# Shaping a minibinder against a DUF3467 protein

A phenylalanine on one of the target's helices faces all three helices of the starting binder. The target is a DUF3467 domain-containing protein from Acidobacteriota, and the binder has 77 residues. All structures and binding effects here are inferred by computation, not observed.

Target: MDPVSDSDNLARVRAHLQLYDHPLLAFSAQENNGAIEVLIDLKNSTVPVHTYRFQIHPRDLENPQFAWNLQRQIYDALHDYFVEMFTRTPQDRKVPRSSGPGTED

Starting binder: SMSMEEEWSRKIKLEIELIATAVLLKEAIVRQKENPSEETEREIDSLIRSLFGYKRALEFSEAYLEKARRIIAKARQ

The binder's first helix runs from the target's W68, past Y75 and that phenylalanine, F82, to the loop around V47. Replaced residues are always the binder's, and the partners they touch are the target's.

## Step 1. Position 8

W8 lies against W68, Q71, R72 and Y75. W to I at position 8, placed in the starting design, shifts predicted binding unfavorably. Isoleucine keeps only W68 and Q71, probably because it cannot span the surface an indole covers.

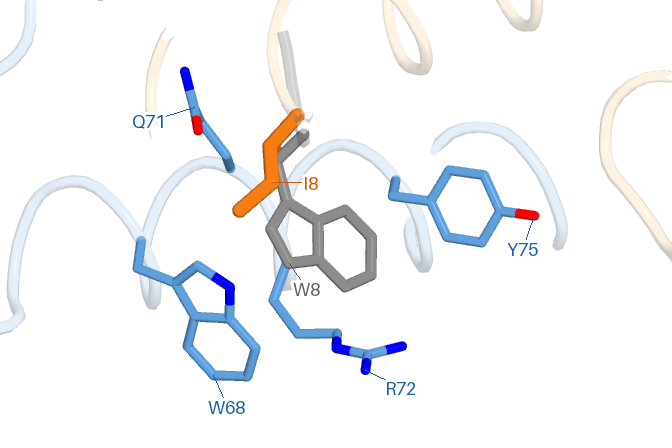
W to I at position 8 near W68, Q71, R72 and Y75, with the old side chain gray, the new one orange and target residues blue. Throughout, dashed lines are the polar contacts of just the one model drawn; only those that persist from model to model count as bonds in the text.

## Step 2. Position 26

K26 touches V47, V49 and F86 and hydrogen-bonds to the M85 backbone. When K to E at position 26 is introduced, predicted binding declines. The pose shifts and glutamate retains only V47. A carboxylate cannot donate to a backbone carbonyl, which may explain the loss.

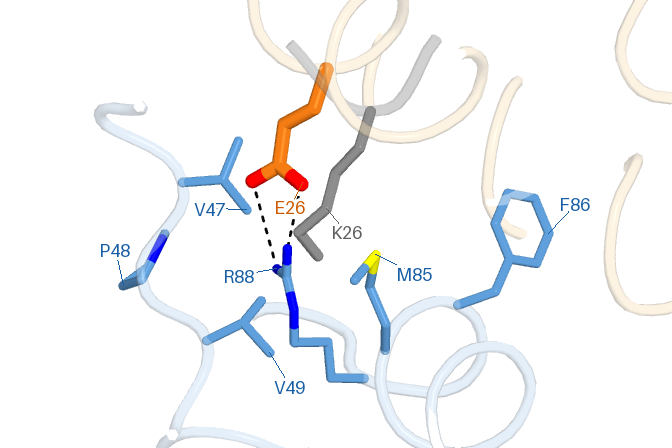
K to E at position 26, with V47, V49, M85 and F86.

## Step 3. Position 16

I16, on the first helix, meets Y20, H22 and F27. I to V at position 16 seems to enhance predicted affinity and is carried forward. Valine keeps H22 and F27 but gives up Y20, so the contacts do not explain the gain.

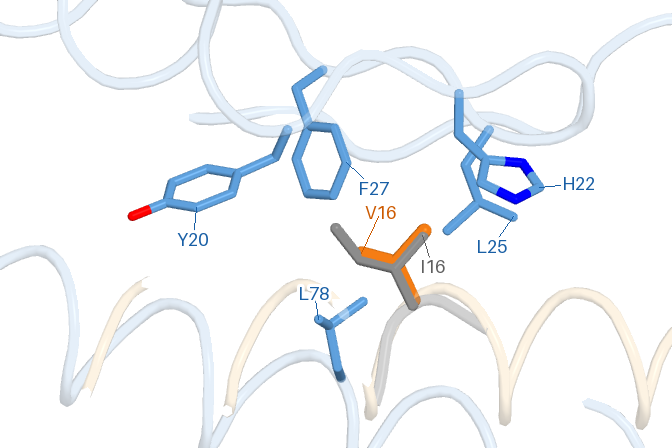
I to V at position 16, with Y20, H22 and F27.

## Step 4. Positions 8 and 64

W8 covers W68 through Y75, while Y64, on the third helix, touches H79. Pairing W to L at position 8 with Y to N at position 64 brings a computed loss in affinity. Leucine misses R72 and Y75, as isoleucine did, and asparagine finds no lasting partner. Either could be responsible.

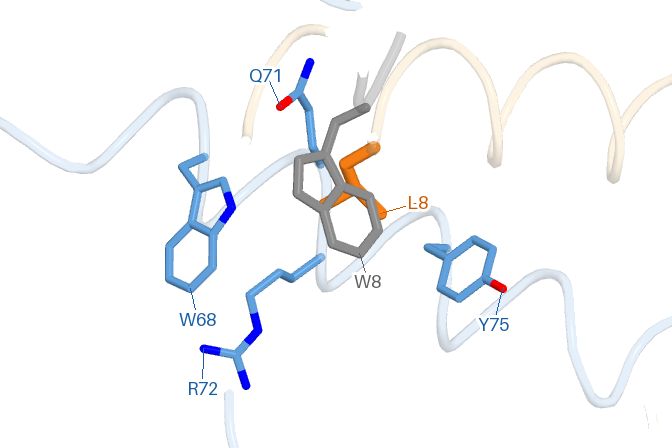
W to L at position 8, with W68, Q71, R72 and Y75.

## Step 5. Positions 15 and 16

E15 rests against Y75 and L78 and hydrogen-bonds to the H79 backbone; V16 meets H22 and F27. With E to W at position 15 and V to A at position 16, the modelled complex seems far more loosely bound. Tryptophan touches H79 without the bond, and alanine trades F27 for L25. Their effects cannot be separated.

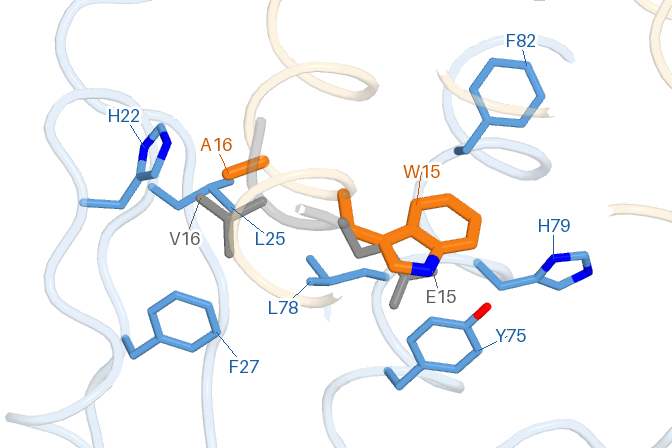
E to W at position 15 and V to A at position 16, with H22, L25, F27, Y75, L78 and H79.

## Step 6. Position 12

I12 nestles among Y20, Q71, I74 and Y75. Following I to N at position 12, the complex is predicted to be much less stable. No reliable placement of the binder emerges, suggesting that this largely hydrophobic pocket cannot satisfy a polar amide.

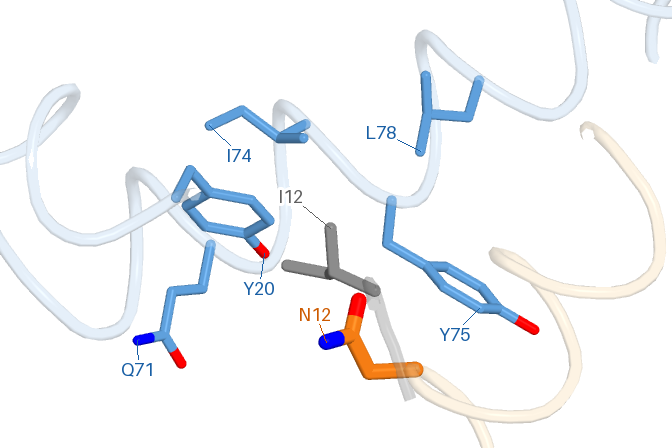
I to N at position 12, with Y20, Q71, I74 and Y75.

## Step 7. Positions 18 and 22

L18 grazes F82, and A22 sits against F82 and F86. L to I at position 18 and A to E at position 22, placed in the running best, shift predicted binding unfavorably. Isoleucine makes no persistent contact and glutamate loses F86. Charge against aromatic faces may be costly, though neither replacement is isolated.

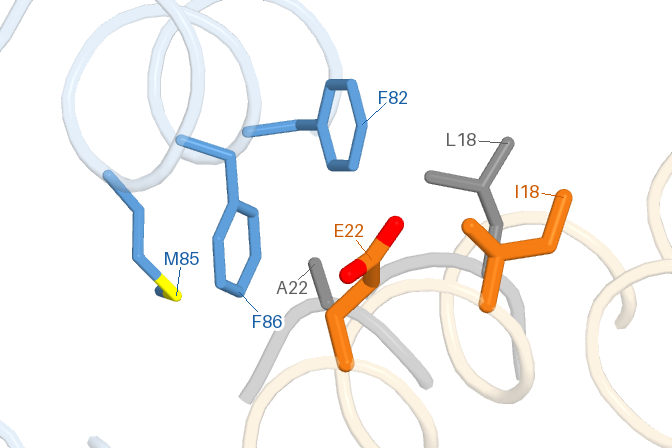
L to I at position 18 and A to E at position 22, with F82, M85 and F86.

## Step 8. Position 27

E27 hydrogen-bonds to T46, including its backbone, and touches V47. When E to K at position 27 is introduced, predicted binding declines sharply. Only the V47 contact survives. The loop probably wants a hydrogen-bond acceptor, a role lysine's side chain cannot fill.

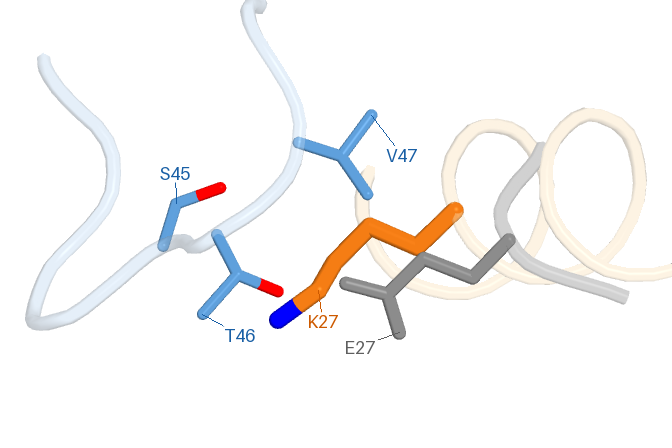
E to K at position 27, with S45, T46 and V47.

## Step 9. Position 15

E15 lies along Y75 and L78, bonded to the H79 backbone. E to L at position 15 seems to diminish predicted affinity. Leucine touches all these residues but forms no hydrogen bond. As with tryptophan, nonpolar contact appears a poor substitute for a polar tip near H79.

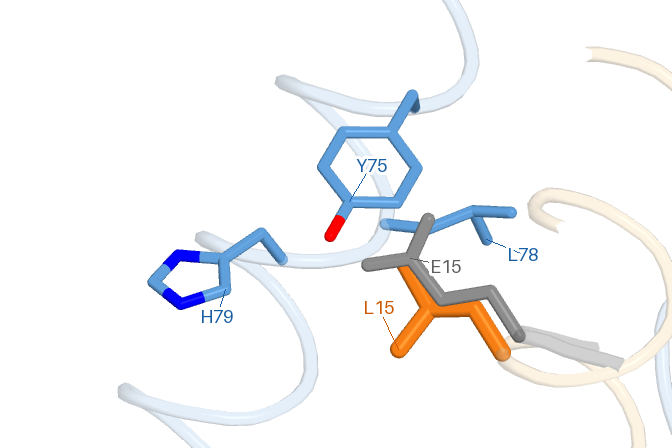
E to L at position 15, with Y75, L78 and H79.

## Step 10. Position 22

The methyl of A22 faces F82 and F86. The variant with A to G at position 22 shows a computed loss in affinity. Glycine only brushes M85 and F86, so it probably leaves a gap, and it may also loosen the helix.

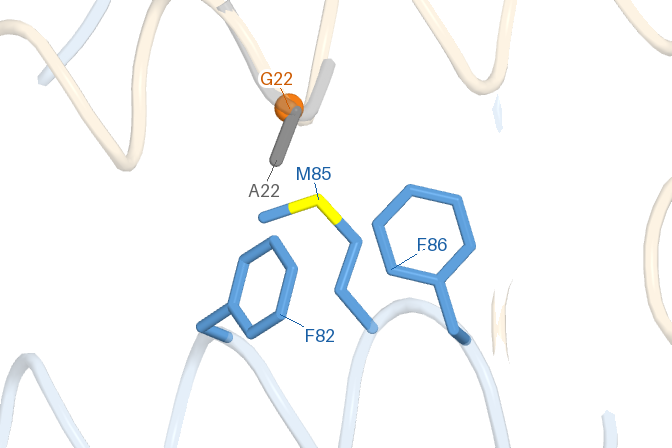
A to G at position 22, with F82, M85 and F86.

## Step 11. Position 5

E5, near the binder's N-terminus, makes a backbone hydrogen bond with Q71. With E to R at position 5, the modelled complex seems more tightly bound, and this becomes the running best. The bond persists and arginine also reaches A67, so its extra length may help.

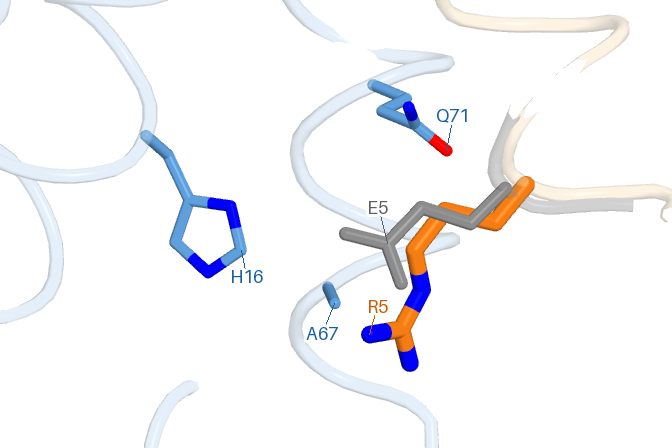
E to R at position 5, with H16, A67 and Q71.

## Step 12. Position 22

A22 still sits against F82 and F86. Following A to L at position 22, the complex is predicted to be less stable. Leucine adds M85, but the binder's V23 loses M85 and its K26 loses V49. Together with the glycine result, this suggests a space sized for a methyl.

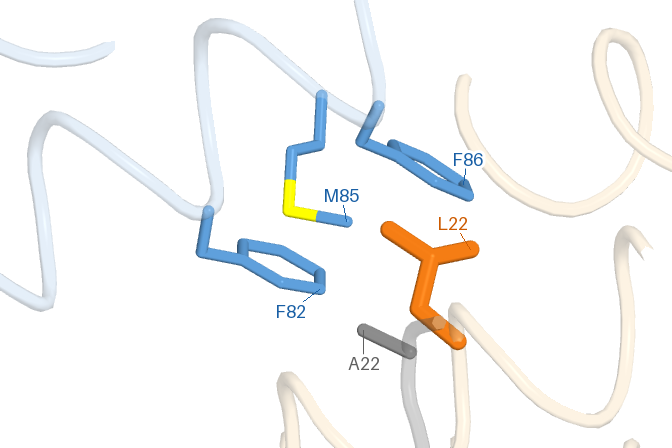
A to L at position 22, with F82, M85 and F86.

## Step 13. Position 26

K26 bridges V47, V49 and F86 while bonding to the M85 backbone. K to M at position 26, placed in the running best, shifts predicted binding unfavorably. Methionine lies against M85, F86 and T89, abandoning the valines and the bond. Like glutamate, it lacks the amine that probably anchors lysine.

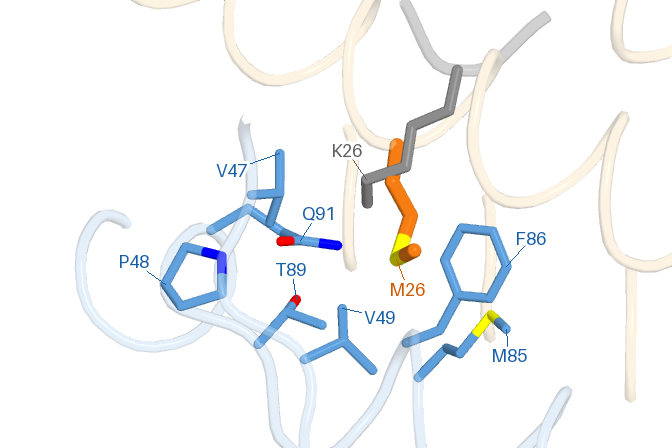
K to M at position 26, with V47, V49, M85, F86 and T89.

## Step 14. Position 68

The binder's A68, on the third helix, touches F82. When A to D at position 68 is introduced, predicted binding falls steeply. Aspartate still touches F82, likely forcing a carboxylate to shed water against a nonpolar ring.

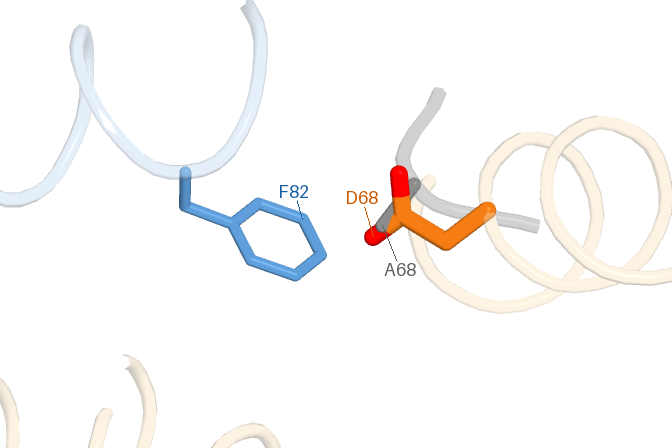
A to D at position 68, with F82.

## Step 15. Position 11

K11 lies beside Y75, a contact that comes and goes between models. K to M at position 11 seems to diminish predicted affinity greatly. Methionine also touches Y75, while distant contacts with V47, V49 and F82 lapse. Lysine's charge may matter, but the local contacts do not explain so large a drop.

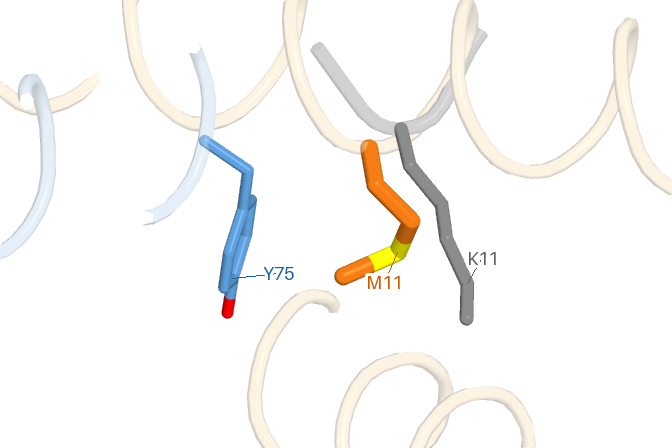
K to M at position 11, with Y75.

## Step 16. Position 71

The binder's I71, on the third helix, meets V83, F86 and T87. The variant with I to Y at position 71 shows a computed loss in affinity. Tyrosine keeps only F86, and the binder's E27 loses a bond to T46. The ring may be too bulky to seat here.

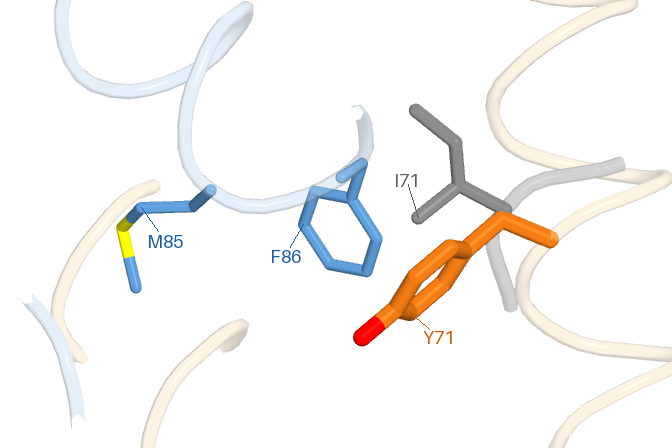
I to Y at position 71 near M85 and F86, with the old binder laid onto the new pose.

## Step 17. Positions 9 and 60

S9 hydrogen-bonds to Q71, and F60, in a binder loop, touches H79. With S to E at position 9 and F to Y at position 60, the modelled complex seems more tightly bound, and both are carried forward. Glutamate trades Q71 for Y20, while tyrosine adds a hydrogen bond to H79 as E15 loses its own. The hydroxyl plausibly helps, but neither replacement can claim the gain alone.

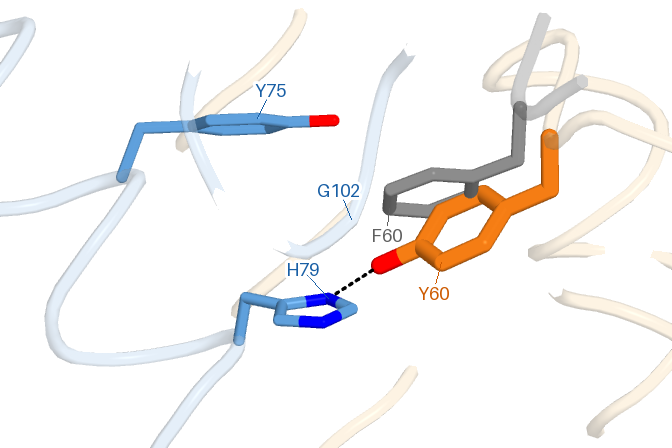
F to Y at position 60, with Y75, H79 and G102.

## Step 18. Position 58

L58, on the second helix, only skims Y75. Following L to S at position 58, the complex is predicted to be less stable. Serine skims Y75 too, so the contacts offer no explanation; leucine may support the binder's own fold.

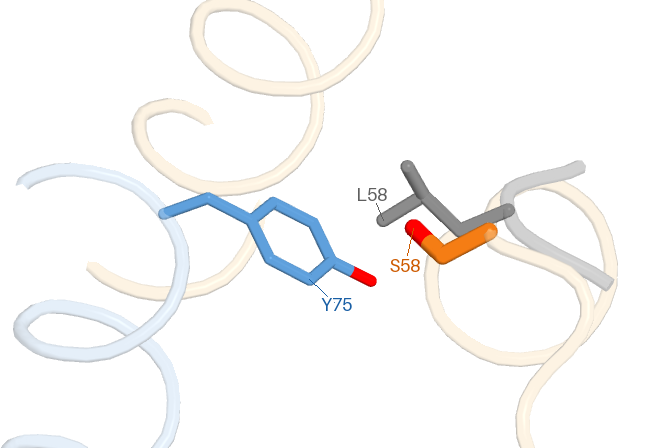
L to S at position 58, with Y75.

## What this target wants

The best design comes from step 17 and combines R5, E9, V16 and Y60. It is predicted to bind far better than the start, with a confidently modelled interface.

Final binder: SMSMREEWERKIKLEVELIATAVLLKEAIVRQKENPSEETEREIDSLIRSLFGYKRALEYSEAYLEKARRIIAKARQ

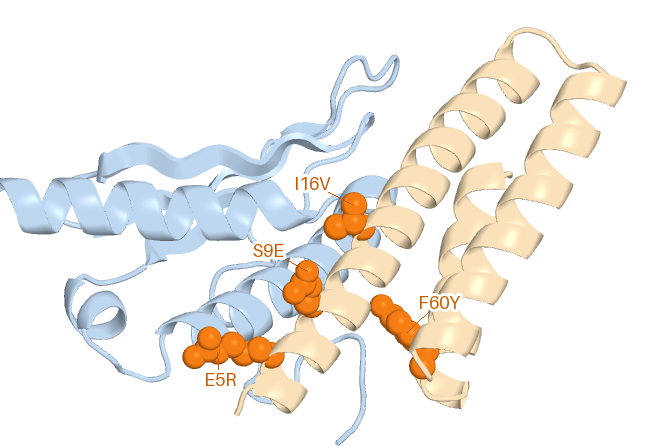
The final complex, with the target pale blue, the binder pale orange and side chains that differ from the start as orange spheres.

The predictions favor a first helix with closely fitted nonpolar side chains: a broad aromatic at position 8 across W68 to Y75, isoleucine at 12 in the pocket by Y20 and I74, and valine at 16. Around F82 and F86, they favor alanine at 22 and 68 and isoleucine at 71.

They also favor specific polar groups: lysine at 26 for the M85 backbone, glutamate at 27 for the S45 and T46 loop, and arginine at 5. K11, E15 and L58 are worth keeping for less certain reasons, and E9 and Y60 are supported only as a pair.

The predictions argue against polar or charged groups at 12 and 68, glycine at 22, extra bulk at 22 or 71, a smaller residue at 8, and removing or reversing the charges at 11, 15, 26 and 27.